# Antibody variants against a YHS domain-containing protein

A lone arginine, set in a loop between a methionine and a glycine, stands out in this site on a YHS domain-containing protein from Actinomycetes. The binder is an antibody Fv. All structures and outcomes here are computed predictions, untested by experiment.

Target sequence: MEPSGKPHHGHSHEPAADHTALDPTEVAECPVMRGTMVVKTEAEENGLVREYGGQLYYLCCDSCGALWDASPEEYAG

Starting design: VH: QVQLVQSGAEVKKPGASVKVSCKASGYTFAVYSMNWMRQAPGQGLEWMGWIIVYRDRPTYADKFQGRVTFTLDTSISTAYMELSRLRSDDTAVYYCARPFTISGYYLAYWGQGTLVTVSS VL: DVVMTQSPLSLPVTLGQPASISCRSSQSLVDLAGNTQLHWYLQKPGQSPQLLIYLVSNRASGVPDRFSGSGSGTDFTLKISRVEAEDVGVYYCMQKMPETPTFGQGTKLEIK

Folding the sequences together gives this model.
């Protein structure tokens, strides 16, 4: 168990994750924590993908998911 | 292996501009941000801003807003920093740096630095 | 901007003795994901900065275990259990809350 709680699914603690082979189409920017990039497949595996207005959004953490769910229109644009 | 190789030292007069290059290798250039810092002689590190390469979207520190421009040439995996209207207190070593992960939390790979001297 | 304040700014140390460097932030460094975004860099004489400690307490690859980091919220400490000659340089704490990172002023460690 991580010292401050369960490690996040995404990239919040992945300093050793192998990102050297990533293609730009495999990443997205979190709309809640702007500037934070996520691997789309990791967000999918962690239940951090949302649909709004016909678009998919990829979130970096559960807290971002909760904020999105409360007000998606605020973060979608 | 990740490498960031910067352009050579420059000497400029006040009022001129300088453009520093940072050529990246050993990774997929587009998926990581590129950060720019400077360090005046005998002084600490100062963040100038970053560019999200994937989005071609720069963010500039407030101090440099209006004087600095970050650009890219993705065909040669190179980032550029241009600082205009130079003054003597812009004399510094300028660094590019890439974060360890795409999330951009901390800077793991640094260029060798580019000394820019501004003197009349 | 988040202000990072280091102390001491100059740290003369006898070889083999411990050293401790403090870093204080003007606000909490805990982000939305629950990570504490406090990192340490070492800049050896004539070199570029190198990552030393990330996320408060994690040593970067190749960093000896005599380096340790601790702290929470706004108060952080870097410790060197036994200073060696190769540890000479300037130590910086840094916060990165993705968009506006700031550095501490630096702590110059010298062998006395």
């Amino acid at each position: 168990m991580e010292p401050s709680g369960k490690p996040h699914h995404g990239h919040s603690h992945e300093p050793a994750a192998d990102h050297t082979a990533l293609d730009p189409t495999e990443v997205a920017e979190c709309p809640v924590m702007r500037g934070t990039m996520v691997v789309k497949t990791e967000a999918e595996e962690n239940g951090l993908v949302r649909e709004y207005g016909g678009q998919l959004y990829y979130l970096c953490c559960d807290s971002c998911g909760a904020l999105w769910d409360a007000s998606p229109e605020e973060y979608a644009g | 292996q990740v490498q960031l190789v910067q352009s050579g030292a420059e000497v400029k007069k006040p009022g001129a501009s300088v453009k520093v290059s940072c050529k990246a290798s050993g990774y997929t250039f587009a998926v990581y941000s590129m950060n720019w810092m400077r360090q005046a002689p005998g002084q600490g590190l100062e963040w100038m801003g970053w560019i999200i390469v994937y989005r071609d979207r720069p963010t500039y520190a407030d101090k440099f807003q209006g004087r600095v421009t970050f650009t890219l040439d993705t065909s040669i995996s190179t980032a550029y920093m241009e600082l205009s209207r130079l003054r003597s207190d812009d004399t510094a070593v300028y660094y590019c740096a890439r974060p360890f992960t795409i999330s951009g939390y901390y800077l793991a790979y640094w260029g060798q630095g580019t000394l820019v001297t501004v003197s009349s | 901007d988040v202000v990072m304040t280091q102390s001491p700014l100059s740290l003369p140390v006898t070889l083999g003795q411990p050293a401790s460097i403090s870093c204080r932030s003007s606000q909490s460094l805990v982000d939305l994901a629950g990570n504490t975004q406090l990192h340490w860099y070492l800049q050896k004489p004539g070199q570029s900065p190198q990552l030393l400690i990330y996320l408060v307490s994690n040593r970067a690859s190749g960093v000896p275990d005599r380096f340790s980091g601790s702290g929470s919220g706004t108060d952080f400490t870097l410790k060197i259990s036994r200073v060696e000659a190769e540890d000479v340089g300037v130590y910086y704490c840094m916060q990165k809350m993705p968009e506006t990172p700031t550095f501490g002023q630096g702590t110059k460690l010298e062998i006395k």

Numbering is sequential along each chain and follows no antibody scheme. Each mutant is built on and compared with the incumbent, the best design so far.

## Heavy-chain Tyr32→Phe and Ser33→Asn

Both residues sit in CDR-H1, but the starting pose is too uncertain to assign them contacts. The doubly replaced form is predicted to grip the target far more tightly and becomes the incumbent. Phe32 rests against target His19 and Thr20, while Asn33 hydrogen-bonds to the backbone of target Gly35. Shedding a hydroxyl may ease packing, and the amide may reach farther than serine, though neither effect is isolated.

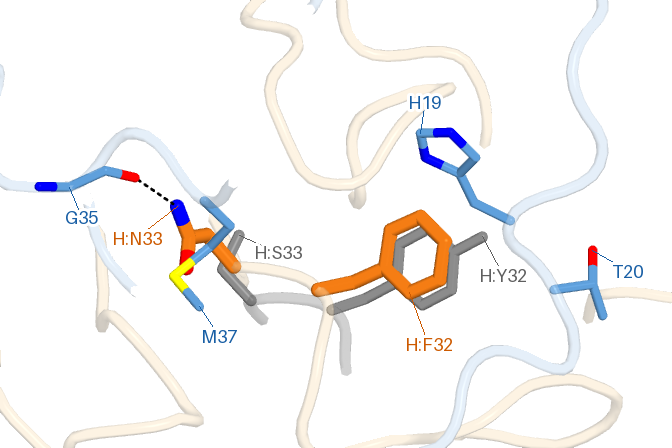
Heavy-chain Tyr32→Phe and Ser33→Asn, old side chains gray and new ones orange, with target His19, Thr20, Gly35 and Met37 in blue. Each close-up shows one of several predicted models, with close polar atoms joined by dashes; some don't hold up in repeat predictions, and the text doesn't count them.

## Heavy-chain Gly104→Ser

This CDR-H3 glycine has no consistent target contact. Taken on its own, the replacement appears to favor predicted binding, and it is carried forward. Serine finds no steady partner either, but heavy-chain Ser103 gains a hydrogen bond to the backbone of target Met37. The benefit may be indirect, through a less flexible loop.

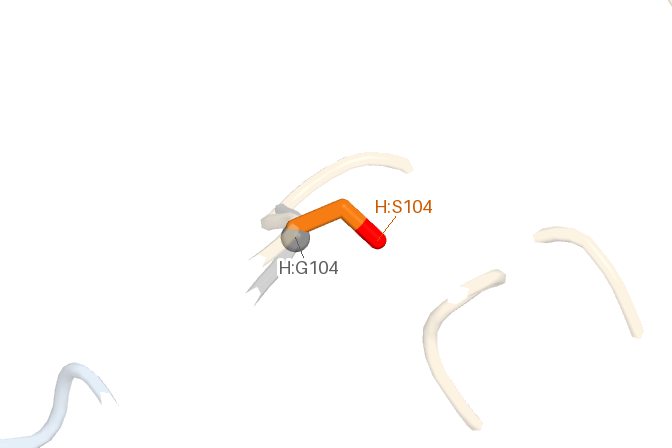
Heavy-chain Gly104→Ser, with no target residue near enough to draw.

## Heavy-chain Arg57→Glu and Phe100→Tyr

Arg57 in CDR-H2 forms a salt bridge with target Glu29 and lies near target Arg34; Phe100 in CDR-H3 meets target Pro15 and Ala16. If both replacements are introduced, binding is expected to weaken, so the incumbent stays. Glu57 pairs with target Arg34 but faces the like charge of target Glu29. Tyr100 keeps only the proline contact, and heavy-chain Tyr54 loses its packing against target Pro24. The reversed charge may be a poor trade, though either replacement could be responsible.

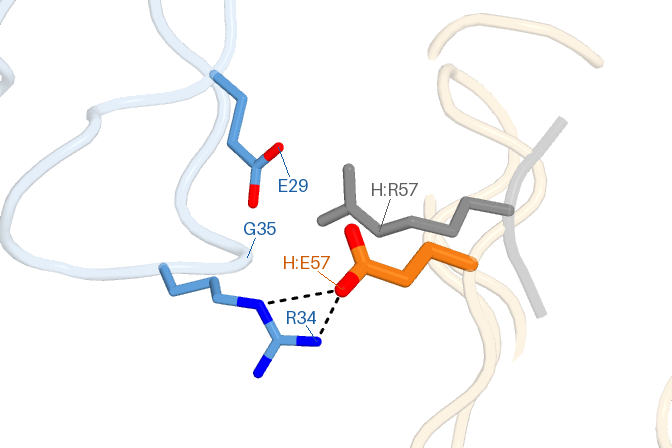
Heavy-chain Arg57→Glu with target Glu29, Arg34 and Gly35.

## Heavy-chain Ile52→Val and light-chain Pro101→Gly

Ile52 in CDR-H2 lies against target Gly35; Pro101 in CDR-L3 makes no lasting contact. This form grips the target more tightly in the model and becomes the incumbent. Val52 only grazes target Glu29, Gly35 and Met37, Gly101 remains without a partner, and heavy-chain Arg57 now packs against target Arg34. A smaller side chain or a freer CDR-L3 may let neighbors settle.

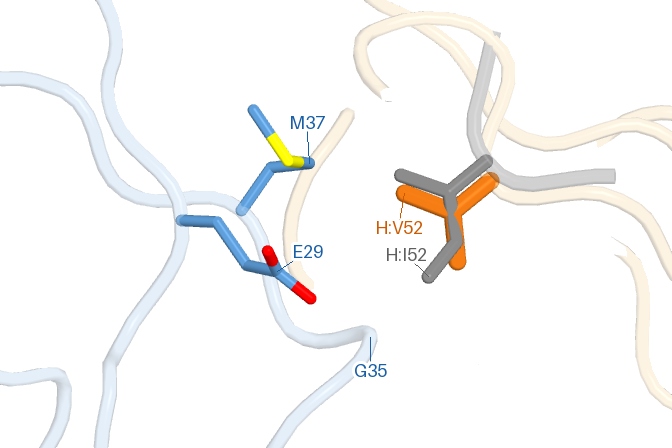
Heavy-chain Ile52→Val with target Glu29, Gly35 and Met37.

## Heavy-chain Phe100→Leu and Ile102→Gln

In CDR-H3, Phe100 touches target Pro15. Ile102 nestles among target His19, Leu22, Val27, Met37, Val38 and Val39, its backbone hydrogen-bonded to the histidine. Taken together, the replacements appear to disfavor predicted binding strongly and are dropped. Leu100 has no steady contact, and Gln102 keeps only target His19 and Met37. It gains a backbone hydrogen bond to that methionine as heavy-chain Ser103 loses its own. A polar amide probably suits this hydrophobic patch poorly, although Leu100 may share the cost.

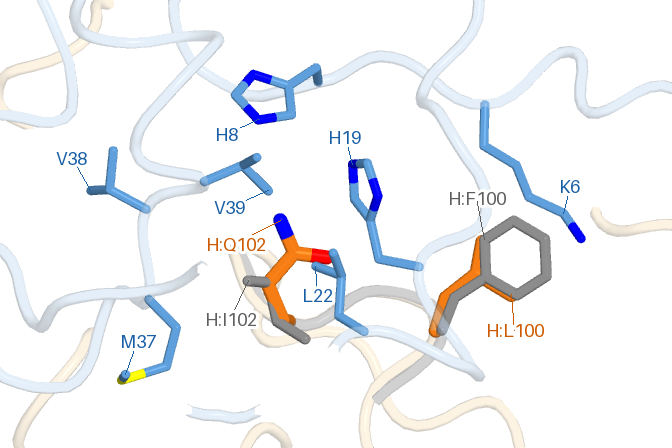
Heavy-chain Ile102→Gln and Phe100→Leu with target residues including His19, Leu22, Met37, Val38 and Val39.

## Heavy-chain Ser104→His and light-chain Ala33→Val

Ser104 now brushes target Gly10, and Ala33 in CDR-L1 touches target Cys61. If this pair is introduced, binding is predicted to weaken; the incumbent stands. His104 skims target Ser12, Glu14 and Ala16, while Val33 adds target His11, Met33 and Ser63. However, heavy-chain Ile102 loses its hydrogen bond to target His19 and its packing against target Val27. A disturbed CDR-H3 may outweigh the gains.

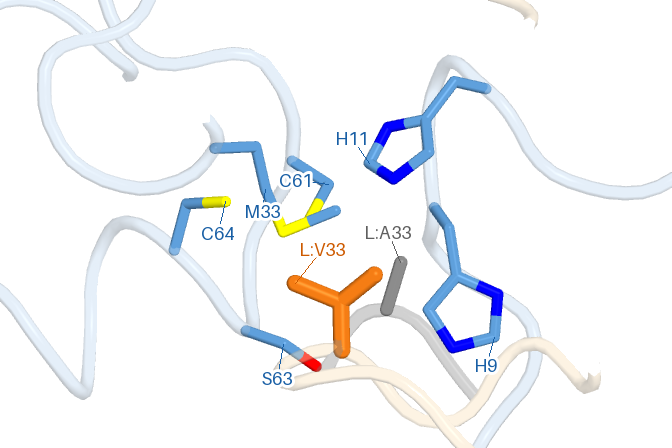
Light-chain Ala33→Val with target residues including His11, Met33, Cys61 and Ser63.

## Light-chain Leu32→Gly

This CDR-L1 leucine packs against target Met33 and Leu67, and its backbone hydrogen-bonds to target Ser63. The glycine form is predicted to grip less tightly and is set aside. Only the hydrogen bond survives, suggesting that the hydrophobic packing matters.

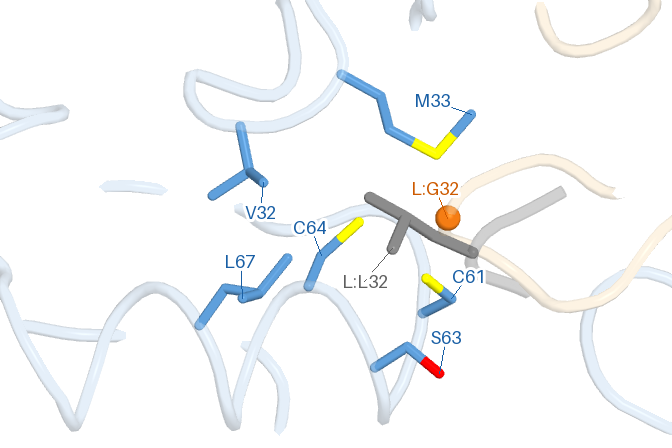
Light-chain Leu32→Gly with target residues including Met33, Ser63 and Leu67.

## Heavy-chain Ala30→Arg and light-chain Asn58→Pro

Ala30 in CDR-H1 just reaches target Pro24; Asn58 in CDR-L2 has no regular partner. As a pair, the replacements appear binding-neutral in the model and are not kept. Arg30 leans on target Pro24, and Pro58 stays unengaged. The pose shifts and heavy-chain Phe100 leaves target Pro15, so gains and losses may cancel.

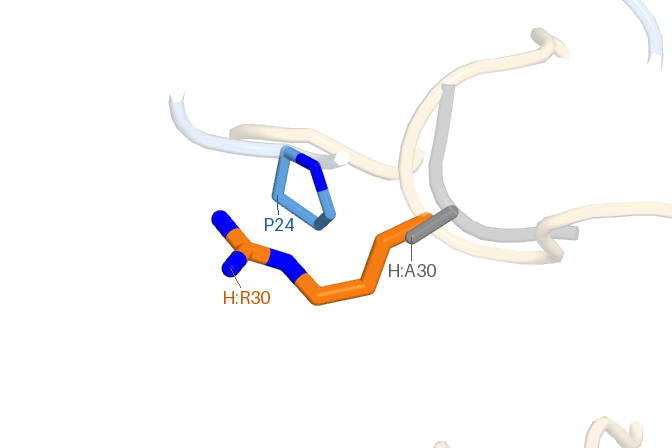
Heavy-chain Ala30→Arg with target Pro24.

## Heavy-chain Tyr105→His

This CDR-H3 tyrosine rests on target Met33 and hydrogen-bonds to target Thr36. If histidine is introduced, predicted binding stays about the same, leaving the incumbent in place. His105 keeps the hydrogen bond and moves its packing to the threonine, so a smaller polar ring seems sufficient.

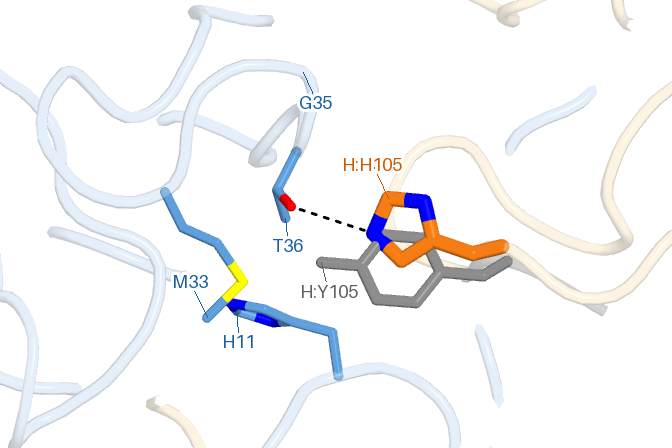
Heavy-chain Tyr105→His with target His11, Met33, Gly35 and Thr36.

## Light-chain Glu99→Gln

Glu99 in CDR-L3 makes glancing contact with target Arg34. The glutamine form is predicted to grip about as tightly and is not adopted. Gln99 hydrogen-bonds to that arginine's backbone, while heavy-chain Phe100 loses target Pro15. The negative charge here seems dispensable.

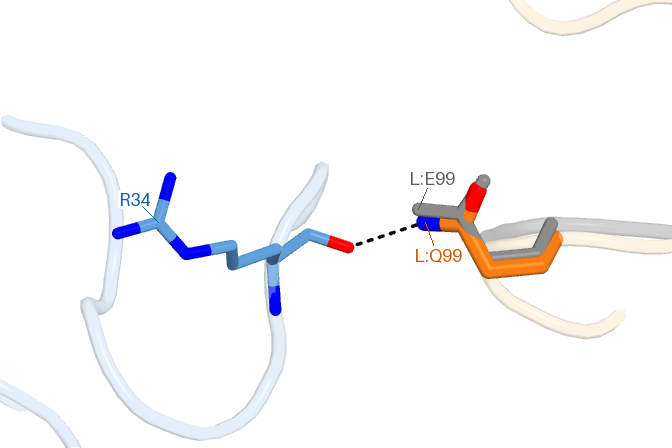
Light-chain Glu99→Gln with target Arg34.

## Heavy-chain Tyr27→Ser and Tyr105→Ile

Tyr27 in CDR-H1 touches target Thr20; Tyr105 engages target Met33 and Thr36. Together, the replacements appear to disfavor computed binding, and both tyrosines stay. Ser27 still meets target Thr20, but Ile105 holds no stable contact. Unlike tyrosine or histidine, isoleucine offers no side-chain hydrogen bond, a plausible cause, though the smaller Ser27 may contribute.

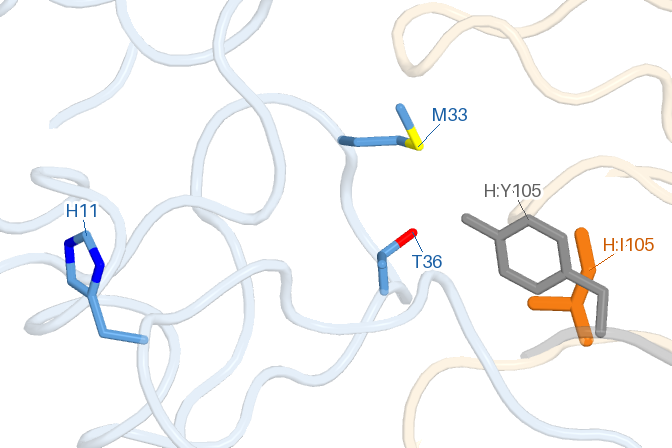
Heavy-chain Tyr105→Ile with target His11, Met33 and Thr36.

## Light-chain Leu32→Ile

Leu32 spans target Met33 and Leu67, with its backbone bonded to target Ser63. If isoleucine is introduced, binding is expected to stay about the same, and leucine is retained. Ile32 preserves those contacts and also packs against the serine. Similar hydrophobic bulk apparently supplies what glycine cannot.

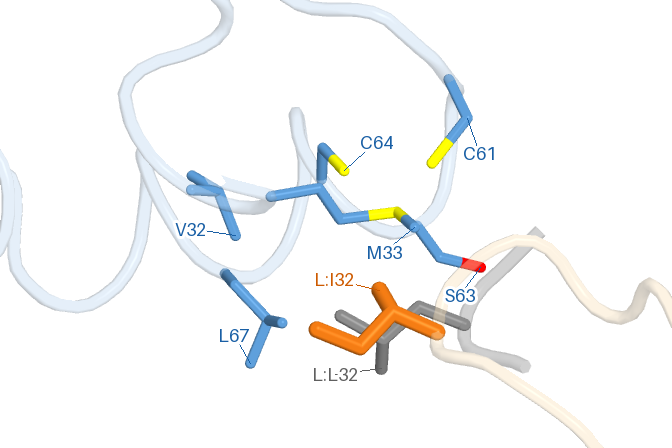
Light-chain Leu32→Ile with target residues including Met33, Ser63 and Leu67.

## Heavy-chain Val31→Leu

Val31 in CDR-H1 sits against target Pro24 and Val27. The leucine form grips less tightly in the model and is dropped. Leu31 adds target Leu22, but heavy-chain Thr28 loses its packing there, while heavy-chain Thr101 and Ile102 lose target His19 and Val38, respectively. The extra bulk probably nudges neighbors out of place.

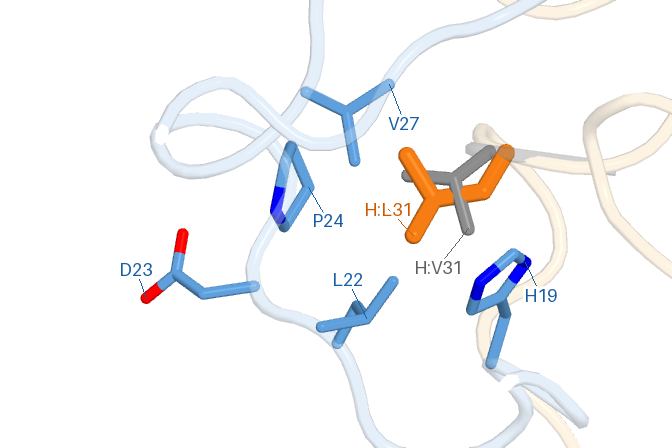
Heavy-chain Val31→Leu with target residues including Leu22, Pro24 and Val27.

## Heavy-chain Tyr27→Phe and Ala30→Leu

Tyr27 contacts target Thr20, and Ala30 grazes target Pro24. Taken jointly, the replacements appear neutral for predicted binding; the incumbent remains. The pose shifts, with Phe27 keeping the threonine and Leu30 packing against the proline. Neither the hydroxyl nor the added packing seems decisive.

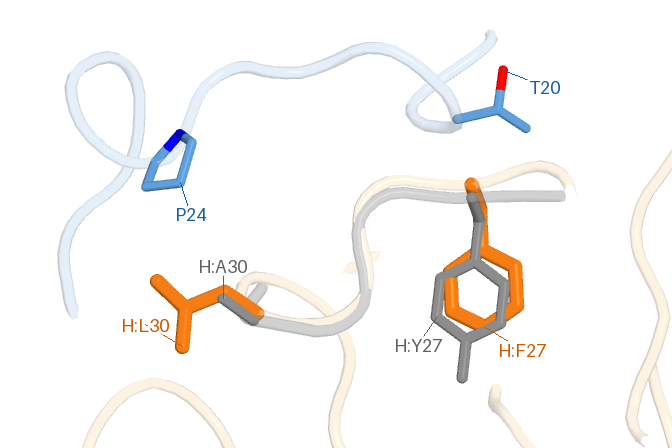
Heavy-chain Tyr27→Phe and Ala30→Leu with target Thr20 and Pro24.

## Heavy-chain Thr101→Leu and light-chain Ala33→Met

Thr101 in CDR-H3 meets target Pro15 and His19; Ala33 meets target Cys61. If both are replaced, modelled binding stays about the same, and neither change is kept. Leu101 retains only the histidine, while the new methionine reaches target Met33, Cys60 and Cys61. Heavy-chain Ser103 loses its hydrogen bond to target Met37, perhaps offset by the wider light-chain packing.

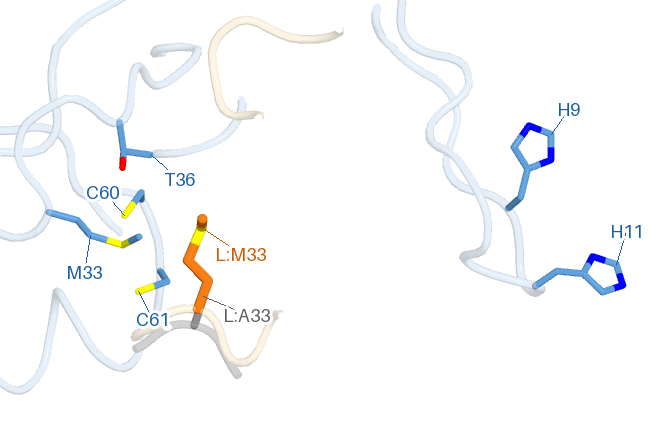
Light-chain Ala33→Met with target residues including Met33, Cys60 and Cys61.

## Heavy-chain Thr28→Tyr

Thr28 in CDR-H1 hydrogen-bonds to the backbone of target Thr20 and Leu22 and packs against target Leu22 and Pro24. On its own, the replacement appears binding-neutral in the model and is not carried forward. Tyr28 loses the hydrogen bonds but lies along target Leu22, Asp23 and Pro24, so broader packing may compensate. Heavy-chain Phe100 again leaves target Pro15.

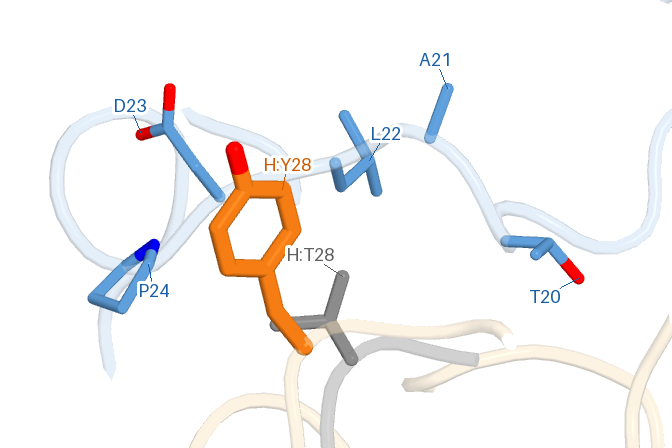
Heavy-chain Thr28→Tyr with target Thr20 through Pro24.

## The overall best design

The final incumbent carries heavy-chain Tyr32→Phe, Ser33→Asn, Ile52→Val and Gly104→Ser, plus light-chain Pro101→Gly. It ranks far above the start, with a confidently predicted interface.

Final sequence: VH: QVQLVQSGAEVKKPGASVKVSCKASGYTFAVFNMNWMRQAPGQGLEWMGWIVVYRDRPTYADKFQGRVTFTLDTSISTAYMELSRLRSDDTAVYYCARPFTISSYYLAYWGQGTLVTVSS VL: DVVMTQSPLSLPVTLGQPASISCRSSQSLVDLAGNTQLHWYLQKPGQSPQLLIYLVSNRASGVPDRFSGSGSGTDFTLKISRVEAEDVGVYYCMQKMPETGTFGQGTKLEIK

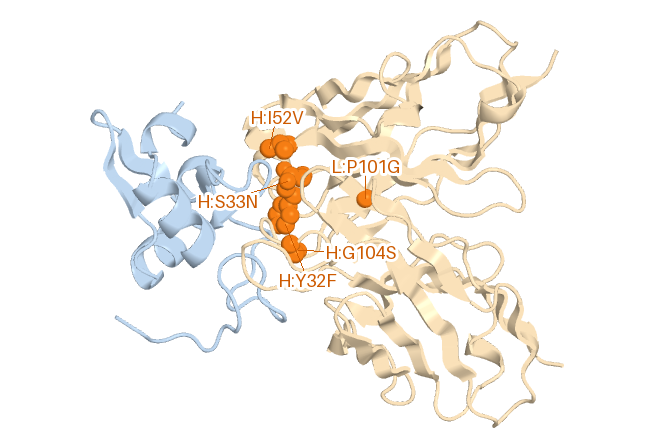
The whole final complex, target pale blue and binder pale orange, with side chains that differ from the start as orange spheres.

## What this target wants from a binder

On the heavy chain, the predictions favor hydrophobic Ile102 against the patch around target Met37, compact Val31, and Phe32 together with Asn33, whose amide reaches the backbone of target Gly35. They also favor serine at 104, a hydrogen-bonding ring at 105 for target Thr36, and arginines at 55 and 57 beside target Glu29. On the light chain, they favor leucine or isoleucine at 32, against target Met33 and Leu67. Heavy-chain Val52 and light-chain Gly101 are supported only as a pair.

The predictions most directly disfavor enlarging heavy-chain Val31 to leucine or stripping the side chain from light-chain Leu32. Paired replacements also caution, less certainly, against heavy-chain Glu57, Gln102 and Ile105. Added contacts at heavy-chain 30 or light-chain 33 and 99 come with no predicted gain in these mutants, so the results favor preserving the fit of CDR-H1 and CDR-H3 over simply touching more of the target.